The target is a PepSY domain-containing protein from Elstera, possibly a single domain of it.

Target sequence: MLRFASAALALTLIAGGASAATLCKPAATPVSEDSVREMLTGKGYKDLKFGKDDGCMEAKGHNAAGKRVEIYIDPANGQIVKVKGE

Starting nanobody, numbered sequentially along the chain: QVQLVESGGGLVQAGGSLRLACIASGRTFIINAMAWFRQAPGKEREFVAAITTYNDRTYYGESVKGRFTISRDNAKNTVYLQMNRLKPEDTAVYFCAALVGLVRDYRNEKNYDFWGQGTQVTVSS

All structures and binding outcomes here come from prediction, and none has been measured.

Q: Would Y54N and R57W likely compromise the binder's hold on the target?

A: Yes, the predicted hold is far weaker, and the starting design remains the lead. In its CDR2, Tyr54 rests against Met39 and Gly42 of a target helix, while Arg57 forms a salt bridge with the target's Glu38. The mutations remove both ring and charge, but the mutant cannot be placed reliably, so their separate effects are unclear.

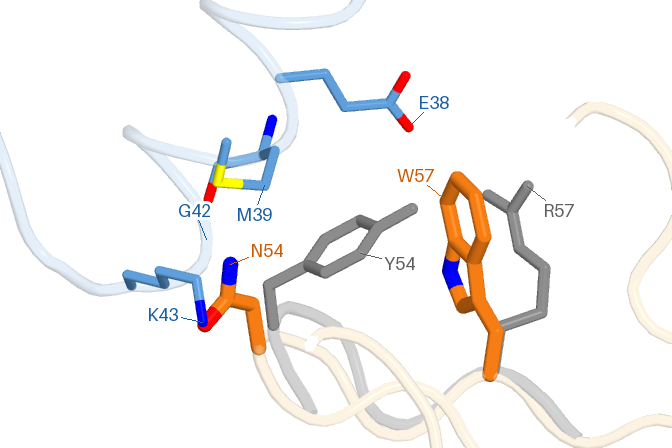
Y54N and R57W laid onto the earlier pose near target Glu38, Met39, Gly42 and Lys43, with old side chains gray, new ones orange and target residues blue. Throughout, dashed lines are the polar contacts of just the one model drawn; the text counts only contacts that most of the models share.

Q: Suppose someone swapped in N32K and Y54L. Would that be a predicted upgrade for binding?

A: No, a large downgrade, again without a dependable pose. Asn32 in the binder's CDR1 hydrogen-bonds to the target's Lys43, which a lysine might repel. The Tyr54 ring is also gone, so either mutation could be responsible.

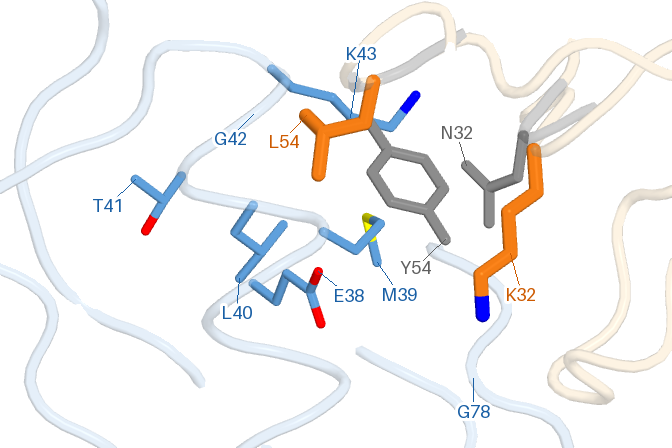
N32K and Y54L laid onto the earlier pose beside target residues including Met39, Gly42 and Lys43.

Q: Does Y54L alone render the binder less effective in the predictions?

A: Yes, far less effective, with no trustworthy pose. This mutation is enough to account for the previous loss. Leucine is hydrophobic, but probably cannot match a flat ring lying over the target's Met39 and Gly42, where glycine's lack of a side chain leaves the helix open.

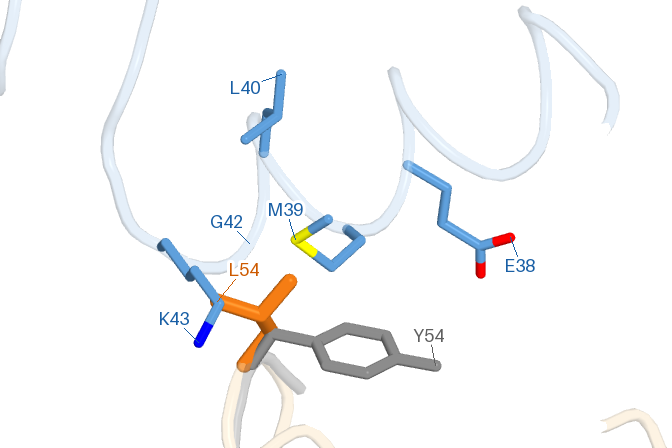
Y54L laid onto the earlier pose near target Glu38, Met39, Gly42 and Lys43.

Q: Is F29D in CDR1 likely to weaken the binder's grip?

A: No, the predicted grip tightens, and this mutant becomes the current lead. Phe29 touches the target's Gln79, whereas Asp29 makes a backbone hydrogen bond to its Lys43. Yet Asp29 also sits near the like-charged target Glu86, and the binder's Arg57 loses its salt bridge. The binder may settle differently, but these mixed changes do not clearly explain the gain.

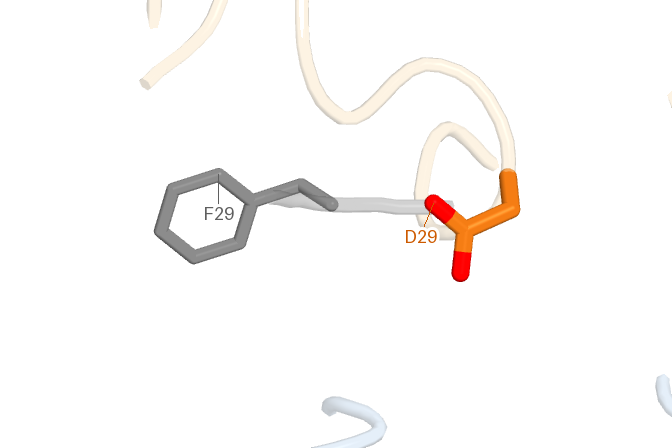
F29D with the old binder laid onto the new pose, and no target residue near enough to draw.

Q: Suppose T58L and D113N go in together. Is that an upgrade for predicted binding?

A: Yes, an upgrade, and both join the current lead. Position 58 in CDR2 has no consistent target contact as threonine or leucine. In CDR3, replacing Asp113 with asparagine removes a negative charge and adds only a glancing touch on the target's Gln79. That explains little, and neither mutation can be credited alone.

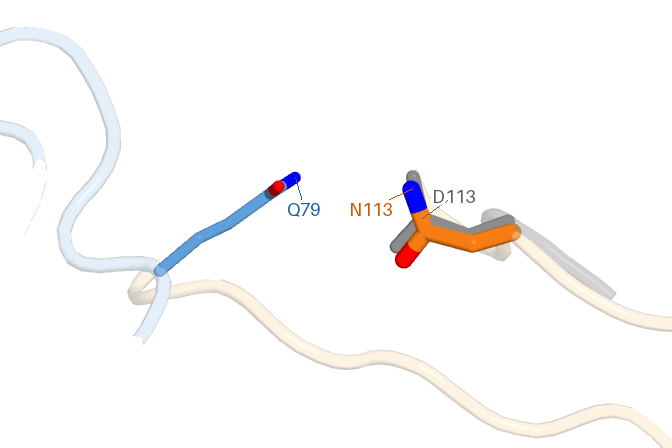
D113N beside the target's Gln79.

Q: Do I30L and T53R make the binder less effective in the predictions?

A: Yes, much less effective. Leu30 in CDR1 meets the target's Ile80 just as Ile30 does. In CDR2, however, Thr53 only grazes the target's Lys43, and Arg53 brings a positive charge close to it. The binder's Asn32 also loses a contact it has with target Met39 in the current lead. Charge repulsion is a plausible cause, though it is not tested alone.

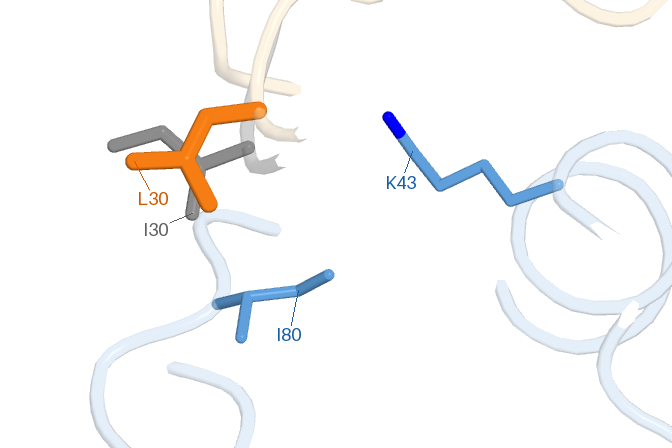
I30L with the target's Lys43 and Ile80.

Q: Would R27E and Y54N be expected to compromise the hold?

A: Yes, severely. Position 27 in CDR1 makes no lasting target contact with either charge. Tyr54 in the current lead covers the target's Glu38, Met39 and Gly42, while Asn54 reaches only Gly42. The binder's Leu102 picks up target Val31, but this apparently cannot offset the mutations, of which the lost ring is the likelier problem.

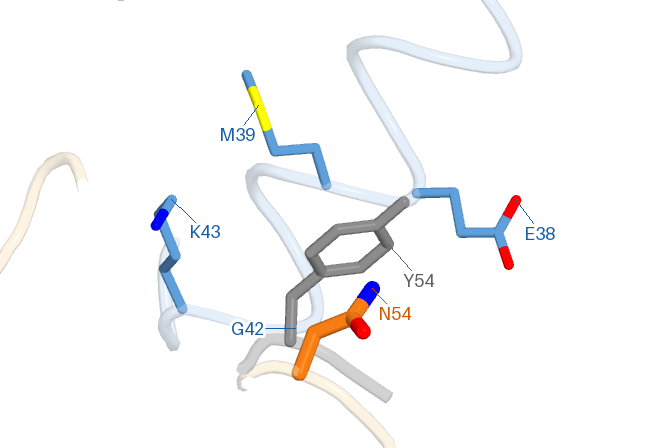
Y54N against the target's Glu38, Met39, Gly42 and Lys43.

Q: Suppose someone introduced T52V and V100L. Would predicted binding improve?

A: Yes, it improves, and both are carried into the current lead. Position 52 in CDR2 has no stable target contact before or after. In CDR3, Leu100 leans on the target's Gln79 as Val100 does. The longer side chain may fit more snugly, or Val52 may support its own loop, but the unchanged contacts cannot distinguish these ideas.

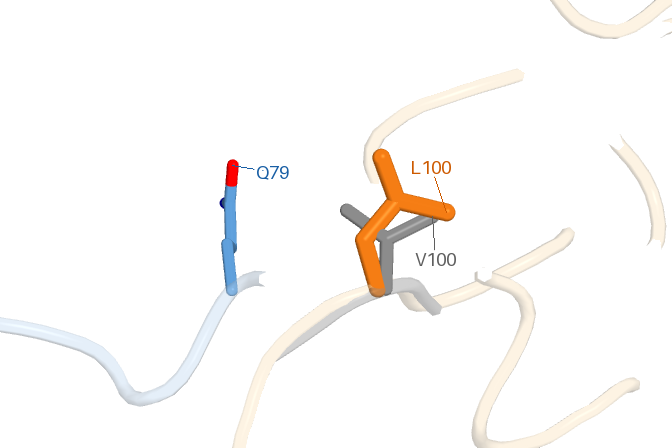
V100L next to the target's Gln79.

Q: Does Y54S render the binder less effective at binding, as modelled?

A: Yes, far less effective. Ser54 still touches the target's Met39 and Gly42 but no longer Glu38, and the binder's Leu102 again gains target Val31. Serine offers a hydroxyl, as tyrosine does, so this single mutation suggests that the broad ring is what counts.

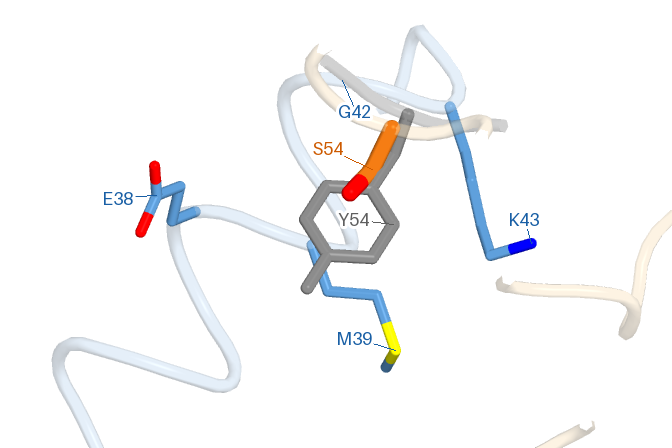
Y54S with the target's Glu38, Met39, Gly42 and Lys43.

Q: Would N32I with Y54V likely loosen the binder's hold?

A: Yes, the computed hold is much looser. Ile32 preserves the contact with target Met39 but has no polar group to keep asparagine's hydrogen bond to Lys43. Val54 meets the target's Gly42 and Lys43, giving up Glu38 and Met39. Both losses could contribute.

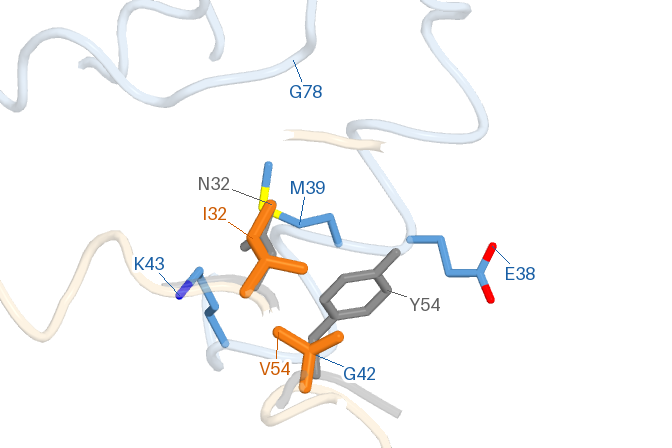
N32I and Y54V among target residues including Glu38, Met39, Gly42 and Lys43.

Q: Suppose I30L is paired with N55S. Would that be a predicted upgrade?

A: No, more of a wash, so the current lead stays. Leu30 keeps the contact with target Ile80. In CDR2, Ser55 drops the hydrogen bond that Asn55 makes to target Glu38, and the binder's Asn32 slips off Met39. Both interactions seem dispensable here. Since Leu30 is tolerated, T53R becomes the stronger suspect for the earlier loss.

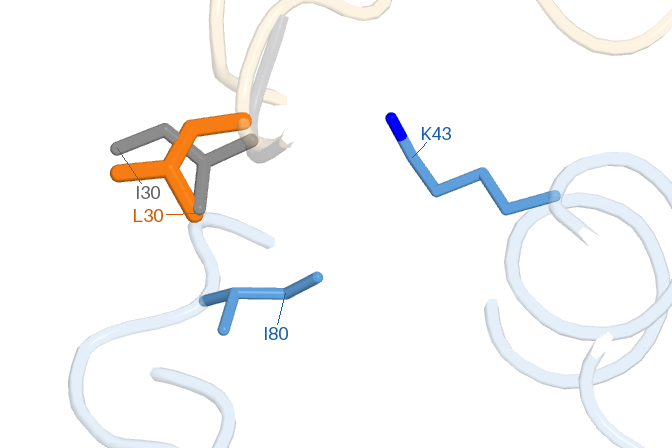
I30L near the target's Lys43 and Ile80.

Q: Are D29L and I31E predicted to make the binder less effective?

A: Yes, less effective. Both CDR1 positions retain their backbone hydrogen bonds to target Lys43, and Leu29 removes the like-charge pairing with target Glu86. Glu31 gains no salt bridge despite the nearby lysine. The binder's Asn32 loses Met39, but that also happens in the previous, neutral mutant, so the contacts leave this decline unexplained.

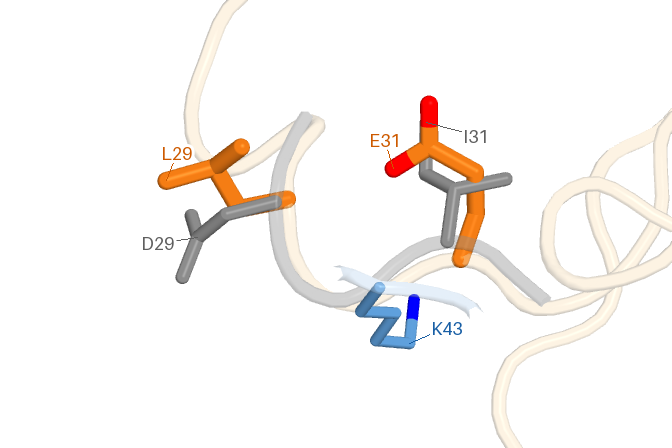
D29L and I31E beside the target's Lys43.

Q: Would G101N and L102M in CDR3 likely compromise the hold?

A: Yes, the predicted hold weakens. Leu102 nestles among the target's Ser35, Val36, Met39 and Gly78, with a backbone-to-backbone hydrogen bond to Asn77, and Met102 keeps all of this. Gly101 skims the target's Asn77, Gly78 and Gln79, whereas Asn101 presses on Asn77 alone. Elsewhere, the binder's Asn32 loses Met39 and its Tyr54 loses Glu38. Added bulk at 101 or a different shape at 102 may nudge the binder aside.

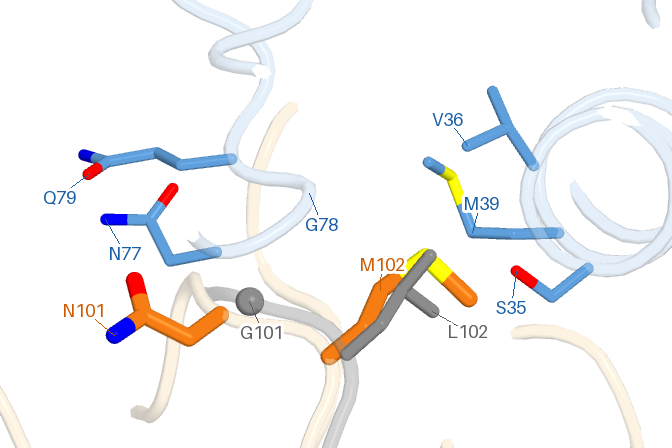
G101N and L102M with the target's Ser35, Val36, Met39, Asn77, Gly78 and Gln79.

Q: Suppose someone swapped in D29F and M34V. Would that upgrade predicted binding?

A: No, it comes out about even, and neither is kept. The restored Phe29 holds the backbone hydrogen bond to target Lys43 and now touches target Val83. Position 34 in CDR1 has no regular target contact either way. The earlier advantage of aspartate may therefore depend on the surrounding sequence.

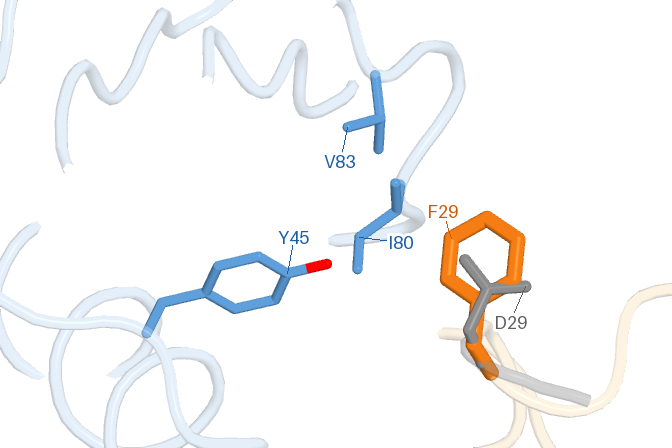
D29F near the target's Tyr45, Ile80 and Val83.

Q: Does N32R render the binder less effective in the predictions?

A: Yes, far less effective. Arg32 stays against target Met39 but hydrogen-bonds to Gln79 instead of Lys43. The binder's Asp29 and Ile31 lose their backbone bonds to Lys43, and its Ile30 leaves Ile80. New backbone bonds from binder Ile30 and Leu100 to Gln79 do not compensate. The long, positive side chain probably displaces CDR1 from the lysine that anchors it.

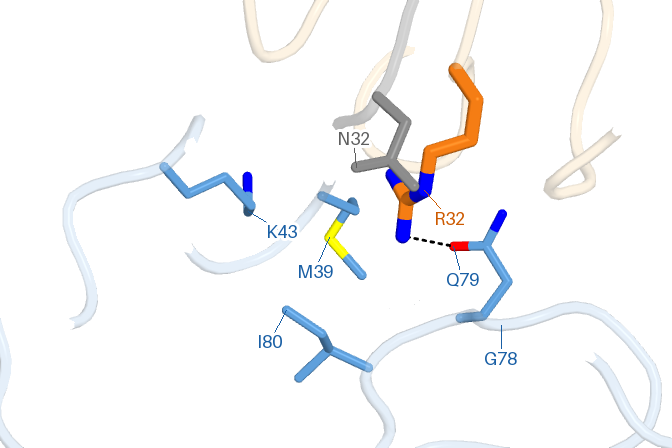
N32R with the target's Met39, Lys43, Gly78, Gln79 and Ile80.

Q: Would Y54V and L102V be expected to weaken the grip?

A: Yes, greatly. Val54 touches the target's Met39, Gly42 and Lys43 but misses Glu38. Val102 keeps target Ser35, Met39 and the backbone bond to Asn77, yet falls short of Val36 and Gly78. The binder's Ile30 also loses target Ile80. Both valines seem too small, though their shares of the loss cannot be separated.

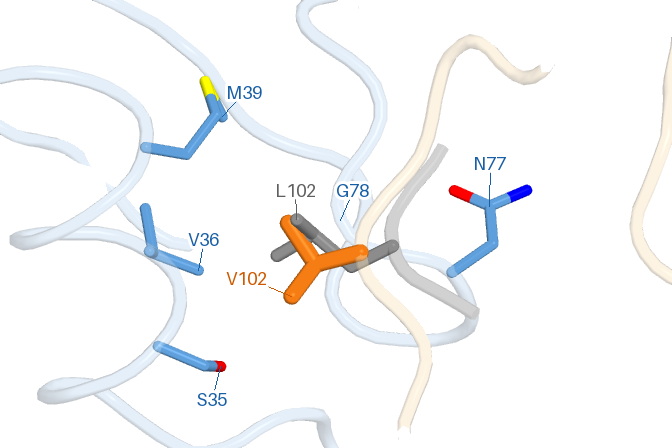
L102V with the target's Ser35, Val36, Met39, Asn77 and Gly78.

Q: Suppose I31Y and L102D are introduced. Is that a predicted upgrade?

A: No, a steep downgrade. Tyr31 merely brushes target Lys43, without the backbone bond Ile31 makes. Asp102 keeps its backbone bond to target Asn77, hydrogen-bonds to Ser35 and touches the target's Val31, but abandons Val36, Met39 and Gly78. The binder's Ile30 and Asn32 lose Ile80 and Met39, respectively. A charge probably suits this largely nonpolar patch poorly, although Tyr31 may share the blame.

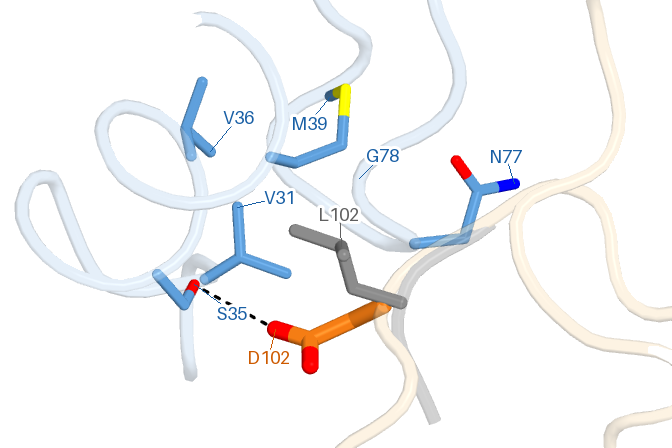
L102D among target residues including Val31, Ser35, Val36, Met39 and Asn77.

Q: Does D29S make the binder less effective, as computed?

A: No, it is about equally effective, and the current lead keeps Asp29. Ser29 maintains the backbone hydrogen bond to target Lys43 and removes the negative charge near Glu86. That charge evidently matters little, consistent with an interaction made through the main chain.

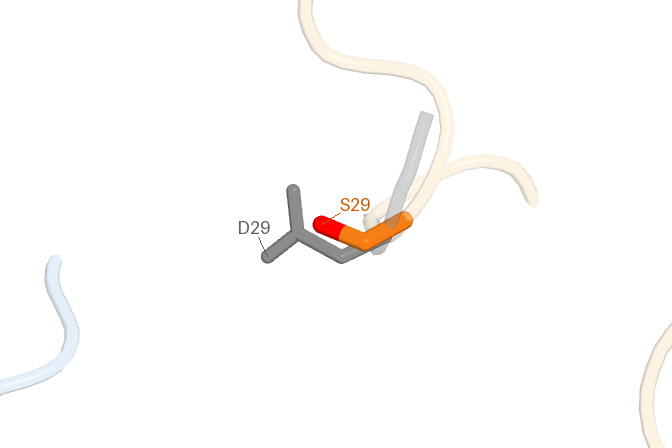
D29S, with no target residue close enough to be shown.

Q: Would I30V and Y54W likely compromise the binder's hold?

A: Unlikely; the predicted hold stays about the same, and the current lead is unchanged. Val30 still meets target Ile80, and Trp54 covers target Glu38, Met39 and Gly42 just as tyrosine does. Unlike leucine, asparagine, serine or valine, tryptophan supplies a broad aromatic face, which is probably what this helix needs.

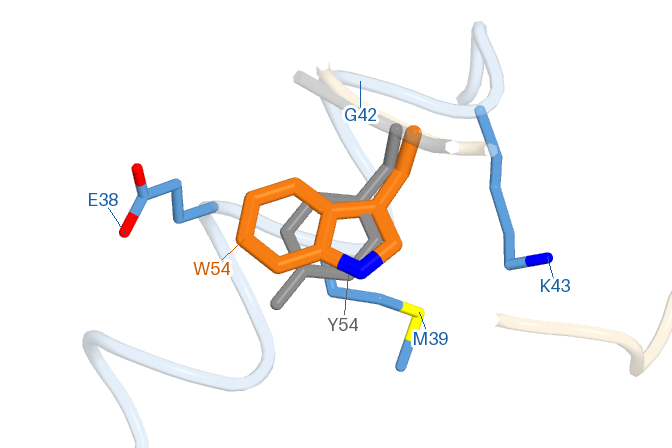
Y54W against the target's Glu38, Met39, Gly42 and Lys43.

The best design overall carries F29D, T52V, T58L, V100L and D113N. It has a confidently modelled interface and is predicted to bind far better than the starting nanobody.

Its sequence: QVQLVESGGGLVQAGGSLRLACIASGRTDIINAMAWFRQAPGKEREFVAAIVTYNDRLYYGESVKGRFTISRDNAKNTVYLQMNRLKPEDTAVYFCAALLGLVRDYRNEKNYNFWGQGTQVTVSS

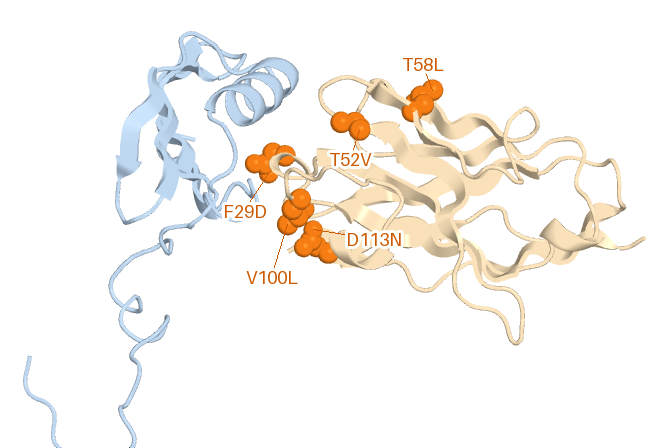
The whole final complex, with the target pale blue, the binder pale orange and side chains that differ from the start as orange spheres.

Against this target, the predictions favor a large aromatic residue at binder position 54, tyrosine or tryptophan, lying over target Glu38, Met39 and Gly42. They favor Asn32, together with backbone hydrogen bonds from binder positions 29 and 31, to hold target Lys43. In CDR3 they favor Leu102 against target Ser35, Val36, Met39 and Gly78, bonded through its backbone to Asn77, with Gly101 beside it and Leu100 on Gln79. Binder position 30 appears to accept isoleucine, leucine or valine against target Ile80, and position 29 accepts aspartate, serine or phenylalanine.

The clearest things to avoid, on these predictions, are a nonaromatic residue at 54 and arginine at 32. A positive charge at 53, a smaller or charged residue at 102, and changes at 31 or 101 also look unfavorable, though each is seen only alongside another mutation.